Reshaping a minibinder against a fungal kinesin light chain

A proline stands at the start of a helix in the target, a kinesin light chain sequence from sordariomyceta, and offers its nonpolar ring to a 63-residue minibinder. The structures and outcomes that follow are all computer predictions, and none comes from an experiment.

Target: MKLGADYPSMLISMANLASTYRNQGRWKDAEELEVQVMETSKMKLGVDHPSTLTSMANLALTFSNQGRWKDAEELQVQVMETRKTKLGADHPDTLTSMANLASTYRNQGQCKDAKELQVQVMETSKTERERDVFNAQRARGAPASRGACGVQKTI

Starting binder: MLKEKLKKALRDYKEAKSPAAKKKNLAKAIKYYKEFPDDELIQPFDGDFVKLGDLIDVLEAAQ

Predicted structure:
Amino acid sequence: MKLGADYPSMLISMANLASTYRNQGRWKDAEELEVQVMETSKMKLGVDHPSTLTSMANLALTFSNQGRWKDAEELQVQVMETRKTKLGADHPDTLTSMANLASTYRNQGQCKDAKELQVQVMETSKTERERDVFNAQRARGAPASRGACGVQKTI
Amino acid sequence: MLKEKLKKALRDYKEAKSPAAKKKNLAKAIKYYKEFPDDELIQPFDGDFVKLGDLIDVLEAAQ
Repeated sequence: MKLGADYPSMLISMANLASTYRNQGRWKDAEELEVQVMETSKMKLGVDHPSTLTSMANLALTFSNQGRWKDAEELQVQVMETRKTKLGADHPDTLTSMANLASTYRNQGQCKDAKELQVQVMETSKTERERDVFNAQRARGAPASRGACGVQKTI
Repeated sequence: MLKEKLKKALRDYKEAKSPAAKKKNLAKAIKYYKEFPDDELIQPFDGDFVKLGDLIDVLEAAQ
């Protein structure tokens, strides 16, 4: 990879172009740019930096749109776990990571893992104090037919 | 723009300091998101792209 001296400006331009490619459904073109943004961000800012984590999350979403669920999951787990440690489990950025990872699990048919993530969200938040009735209601409902796995086709 | 109103409501949700303010801003975002497909990609907090329906599901679960 050969980049000019203005790496921050180039990374911004590449991320914007990748977003345009995603909006057009051009997943491979978006991926090529997003890999470069991610690798450069890791080198310049470190793997735990918010910008690096965002680049990883966006690349993972591009992998998901290509049906590359395992590649997406790997990045999404890293992002989610790092944000849990740095920001907390209830932080909106952490919740966004959980939403993306749950979607990846559902698309892989891993509905138990997707549901487990949703349960973690509920139990980590105030819901554990004020939502005991809500949890009981969820337990009585058909767990695979409504929430994270409500759209799952049965065999 | 309705998409920008949705993004603003989500940003206000993120920046809200009280549970009541977060709840109010999430309710606003839910109202706006219904005008979009569930698989609409959005950049809600000026960071990650996420499918809108998936984000709303998790944010509701966190209430």

That proline is the target's P92, and the binder's Y13, K14 and F45 gather around it. A binder loop carrying D48, F49 and V50 crosses the neighboring helices, while the binder's third helix lies along the target's L95, A99 and V121. Each round places one or two mutations in the template, the best binder so far.

We begin with K14H and V58L. The binder's K14 touches the target's P92 and forms a salt bridge with D93, while V58 rests against the target's L95, A99 and V121. When both mutations are introduced, the predicted complex is far weaker, with no reliable placement of the binder. Histidine is shorter than lysine and mostly uncharged, so a lost salt bridge is plausible, but the two effects cannot be separated.

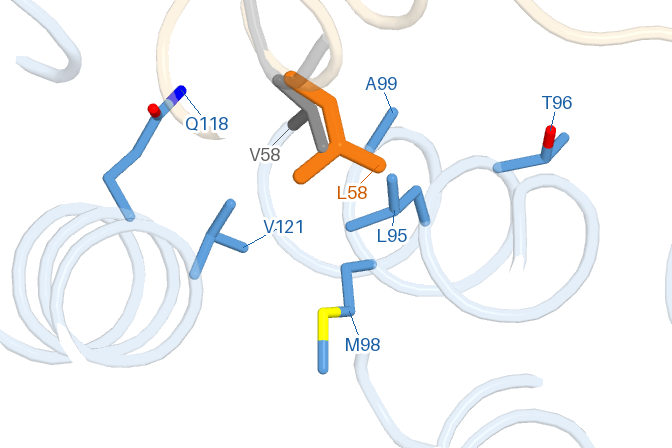
V58L near the target's L95, A99 and V121, with the old side chain gray, the new one orange and target residues blue. Throughout, dashed lines are the polar contacts of just the one model drawn; only those that persist from model to model count as bonds in the text.

Next is D54N. In the third helix, D54 touches the target's A99, hydrogen bonds to S103 and pairs with R106. The variant's predicted affinity falls sharply, and its position becomes uncertain. Asparagine keeps the size but drops the charge, which suggests that the salt bridge matters.

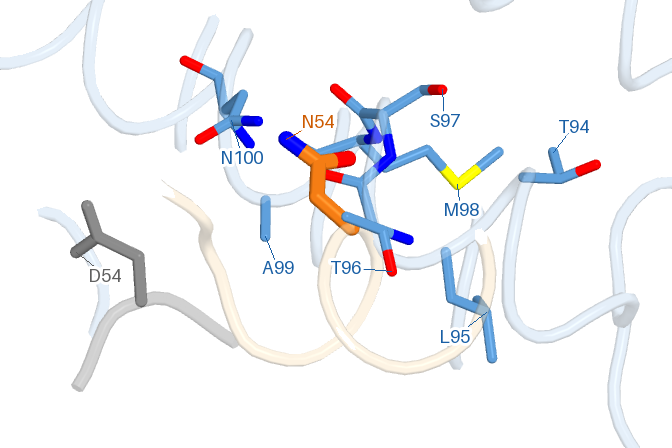
D54N with the target's T96, A99 and N100.

E60R and A61L come together, also in the third helix. E60 has no lasting target contact, and A61 touches the target's V121. This variant is predicted to bind more strongly, and it becomes the template. R60 finds no stable partner either, but the new leucine reaches the target's Q118, V121, M122 and F134. Covering that largely nonpolar patch is the likelier cause, though neither mutation is tested alone.

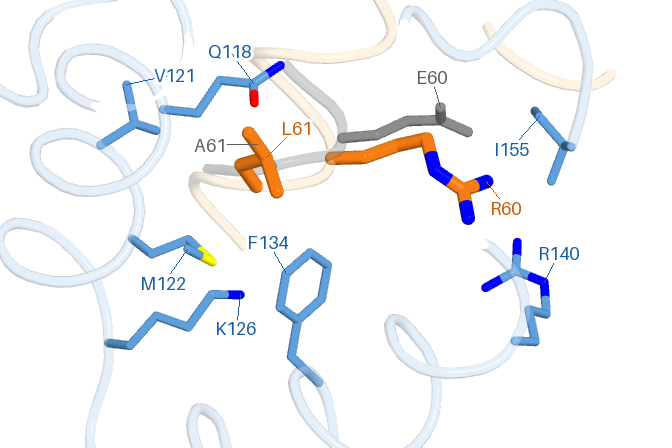
A61L and E60R with the target's Q118, V121, M122 and F134.

L55M changes a third-helix leucine that leans on the target's T96. I'd call it a heavy loser for predicted binding, and no dependable arrangement of the complex emerges. Methionine is also hydrophobic, but its flexible, unbranched chain may fill the space less well.

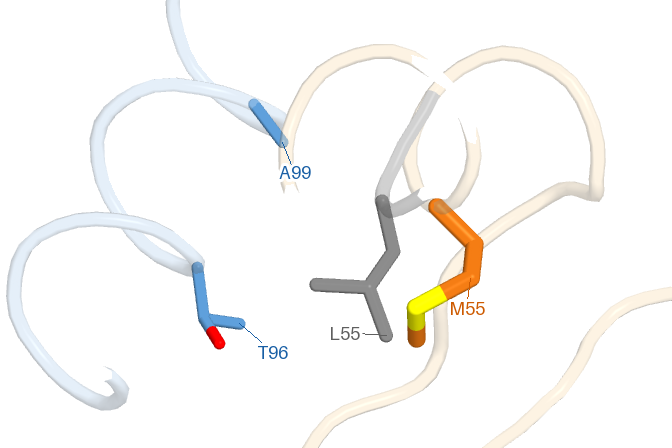
L55M beside the target's T96 and A99.

K51E reverses the charge of a loop lysine that only grazes the target's N100 and S103. The computed result is a large loss of binding relative to the template, with no settled binding mode. Such faint contacts do not explain it.

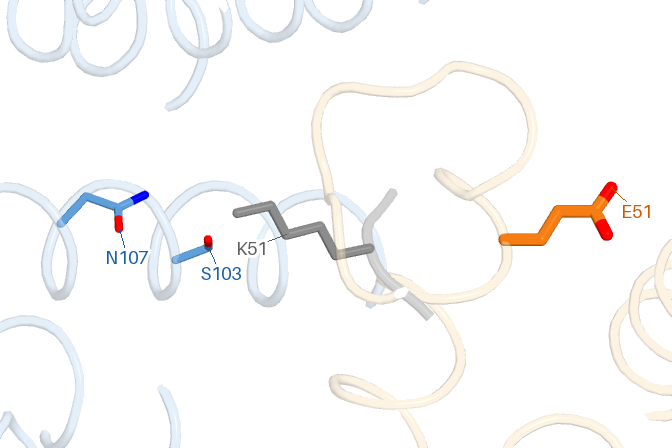
K51E near the target's S103 and N107.

The next round pairs Y13N, at the first-helix tyrosine against the target's P92, with L41E, at a loop leucine against the target's L61. Together they give a much weaker modelled complex. N13 lets go of the proline, E41 forms a salt bridge with the target's R22, and the binder shifts. Other contacts form, but K14 loses the target's D93 and F49 loses its packing against R22 and L61. A new salt bridge apparently need not repay a disturbed interface.

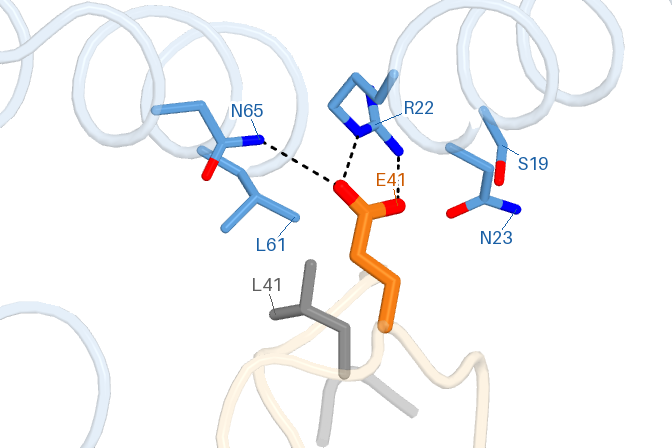
L41E with the target's R22, L61 and N65.

F45Y adds a hydroxyl to the loop phenylalanine touching the target's P92. Predicted affinity increases, and Y45 joins the template. The ring stays against the proline, while elsewhere the binder's D57 gains a salt bridge with the target's R146. The local contacts reveal no clear reason for the gain.

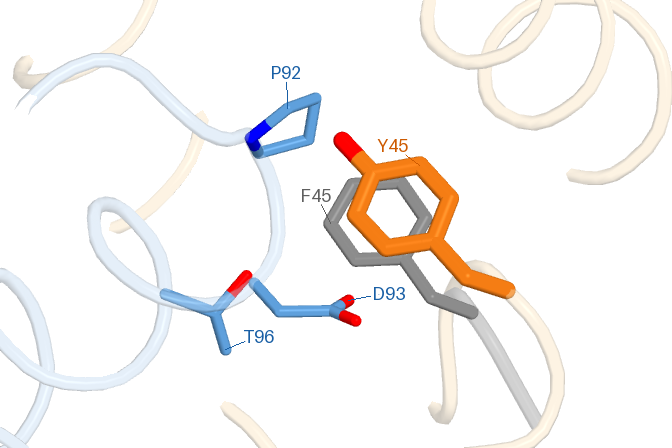
F45Y beside the target's P92, D93 and T96.

R60N replaces an arginine that now brushes the target's E130. The variant is expected to bind far more weakly, and it cannot be placed with confidence. So light a contact is a poor explanation, especially as the starting glutamate had none. Asparagine may instead unsettle the helix, which it favors less than either earlier residue.

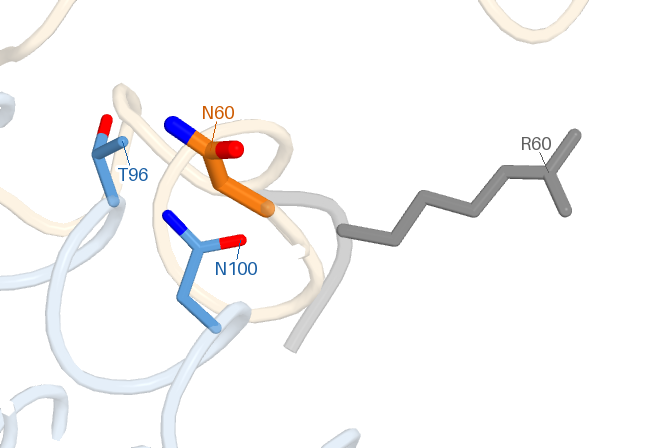
R60N with the target's T96 and N100.

L61F and Q63L alter the binder's far end. Its L61 covers the target's Q118, V121 and M122, while Q63 touches E130 and hydrogen bonds through its backbone to T127. With both introduced, the predicted complex is weaker. F61 keeps the patch and adds a backbone hydrogen bond to the target's S125, but L63 merely skims S125. The lost terminal contacts may be responsible, though either mutation could contribute.

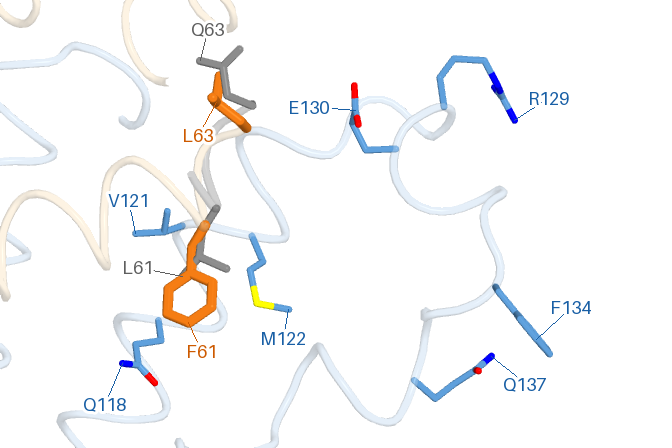
L61F and Q63L with the target's V121, M122 and E130.

Y13N now appears alone, again replacing the ring against the target's P92. I'd call it a loser for predicted binding. N13 holds no lasting contact, and the binder's L59 leaves the target's L95, although D48 and Q63 gain hydrogen bonds. Aromatic rings stack well on proline, and a small amide probably cannot substitute.

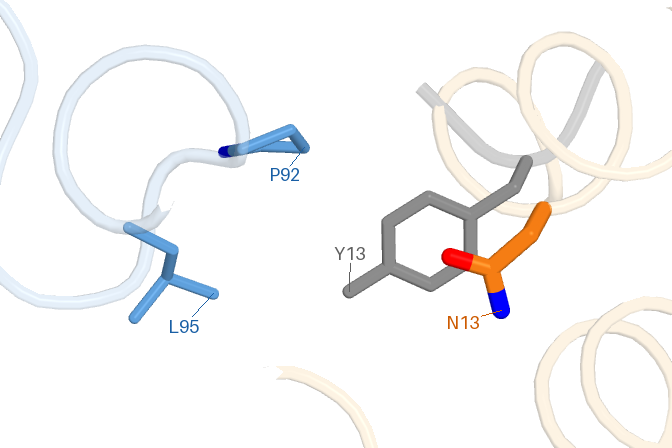
Y13N near the target's P92 and L95.

K51L and L61K trade residue types between the binder's loop lysine, lightly touching the target's N100 and S103, and its leucine over Q118, V121 and M122. Computed binding shows a large loss, and the binder's placement is unresolved. A charge on the nonpolar patch could be costly, but losing K51 could be too.

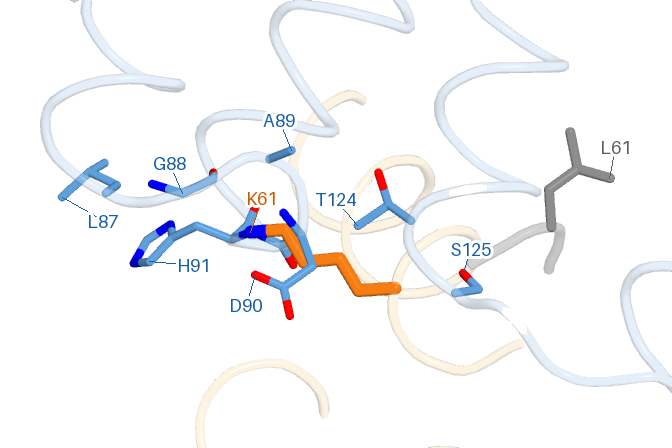
L61K with the target's H91, T124 and S125.

Next come N25M, at a second-helix position with no regular target contact, and L61E, at that same leucine. Predicted affinity drops steeply, leaving no trustworthy model of the complex. The glutamate is the natural suspect, but this pair cannot establish that.

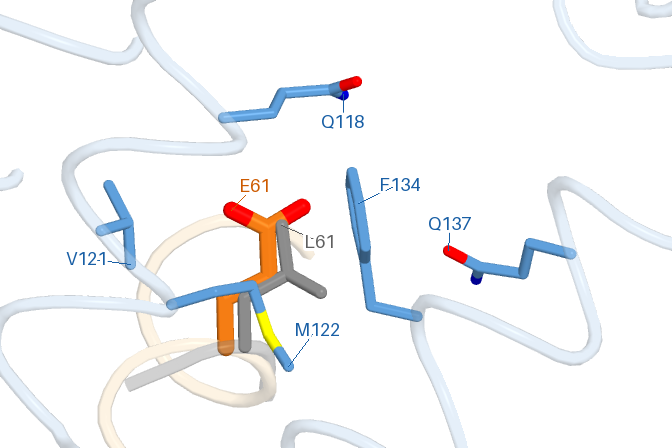
L61E with the target's Q118, V121 and M122.

K51S puts a small polar residue in place of the lysine skirting the target's N100 and S103. Binding is expected to be far weaker, and the binder finds no definite position. Glutamate and serine each fare badly here, so the lysine's charge or length may help in a way the contacts do not show.

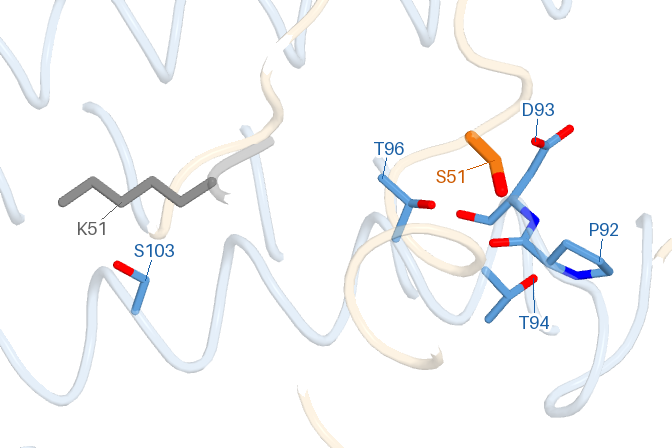
K51S with the target's D93, T96 and S103.

L41V shortens the loop leucine that meets the target's L61. With it, the predicted complex is about as tight as before, and the template keeps leucine. V41 only just reaches its partner, suggesting that close packing here contributes little.

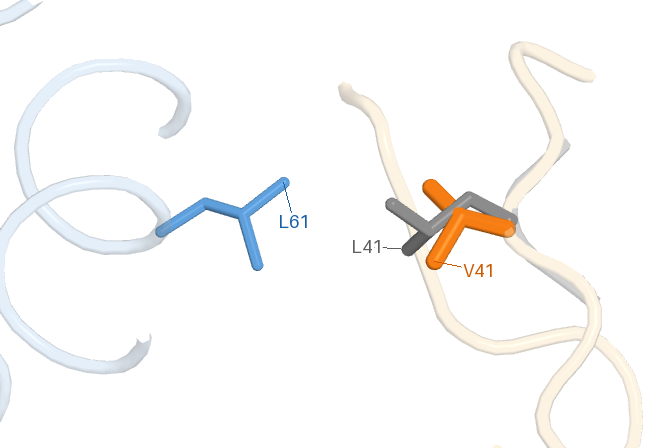
L41V beside the target's L61.

F49T and Q63K follow. The binder's F49 lies against the target's R22, N58 and L61, with backbone hydrogen bonds to N58 and N100, while Q63 meets T127 and E130. I'd call the pair a heavy loser for predicted binding. T49 keeps the backbone bonds and the leucine contact, and adds hydrogen bonds to R22 and N58, but K63 loses hold of the target. The binder's D57 also parts from R146, and its L61 from M122. Polar bonds may not replace the ring's broad surface, though the blame cannot be assigned.

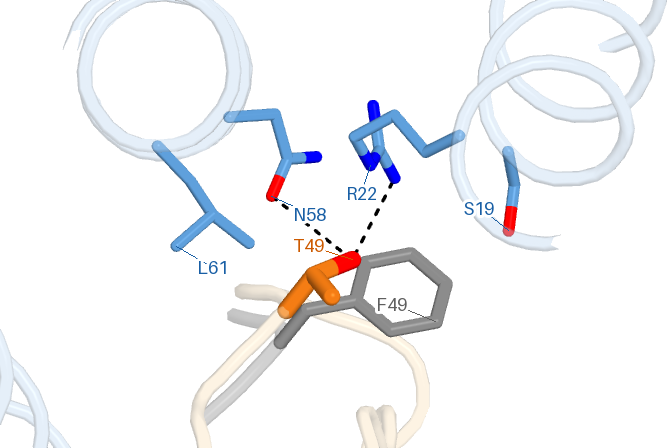
F49T with the target's S19, R22, N58 and L61.

L61E is now tried alone, at the binder's leucine over the target's Q118, V121 and M122. The computed result is a large loss of binding, with no convincing placement. This mutation is thus enough to account for the earlier result with N25M, probably because a carboxylate is costly to bury against nonpolar side chains.

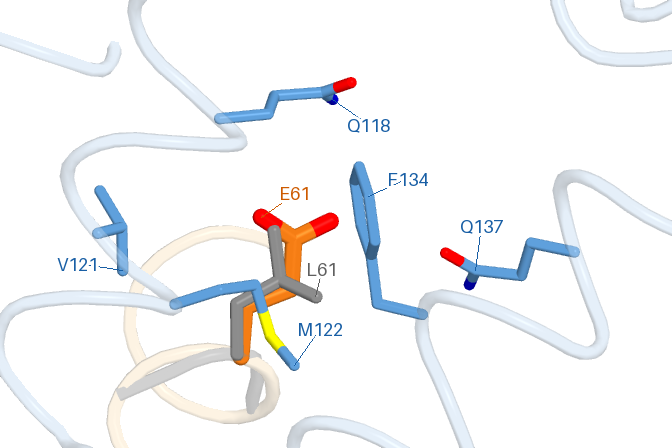
L61E near the target's V121, M122 and F134.

L61V puts a shorter hydrophobic residue over the same patch. Predicted affinity decreases. V61 keeps the target's V121 and M122 but misses Q118, and the binder's D57 loses R146. Reach seems to matter as well as hydrophobicity, and valine also suits a helix less well.

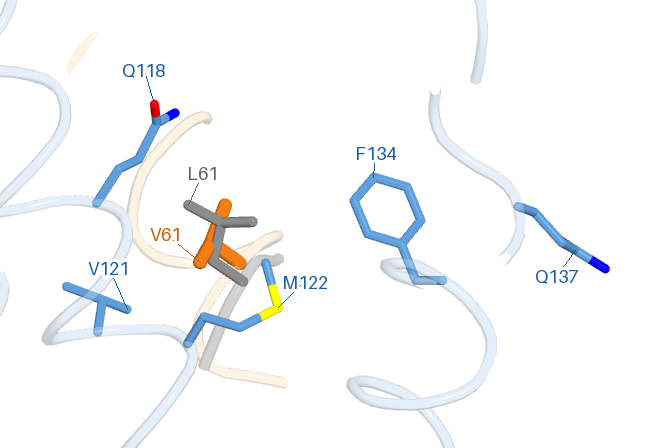
L61V with the target's Q118, V121 and M122.

V58F enlarges the third-helix valine that rests on the target's L95, A99 and V121. The variant is predicted to bind more strongly, and it becomes the template. The ring leaves L95 and spreads across the target's M98, A99, A102, L117, Q118 and V121, while Q63 gains a backbone hydrogen bond to R129. Filling this groove between helices appears to outweigh losing the D54 hydrogen bond to S103 and the D57 salt bridge with R146.

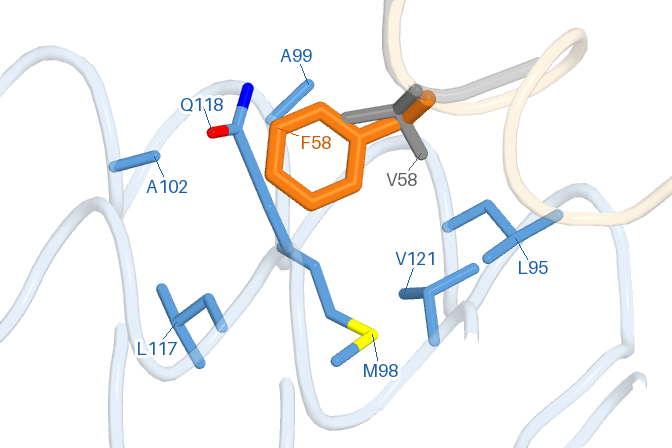
V58F with the target's M98, A99, A102, L117 and V121.

The best design carries F45Y, V58F, E60R and A61L. It is predicted to bind far better than the starting binder, with a confidently modelled interface.

Final binder: MLKEKLKKALRDYKEAKSPAAKKKNLAKAIKYYKEFPDDELIQPYDGDFVKLGDLIDFLRLAQ

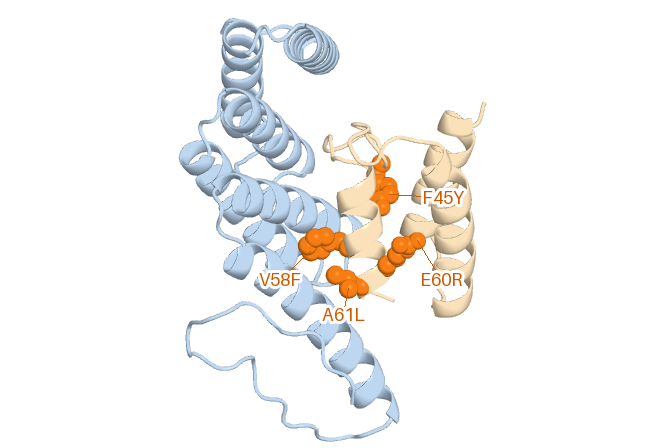
The final complex, with the target pale blue, the binder pale orange and the changed side chains as orange spheres.

For this target, the predictions favor a hydrophobic face on the binder's third helix: leucine at 55 against the target's T96, phenylalanine at 58 in the groove by M98 and L117, and leucine at 61 over V121 and M122. They favor tyrosines at 13 and 45 around the target's P92, and aspartate at 54 opposite R106. The binder's K14 and D48 keep their salt bridges to D93 and R83, and F49 stays against the target's L61, although none of these is tested alone. Position 41 tolerates valine. The predictions argue against a charged or shorter side chain at binder position 61, methionine at 55, asparagine at 13, 54 or 60, and replacing K51, however minor its contacts look.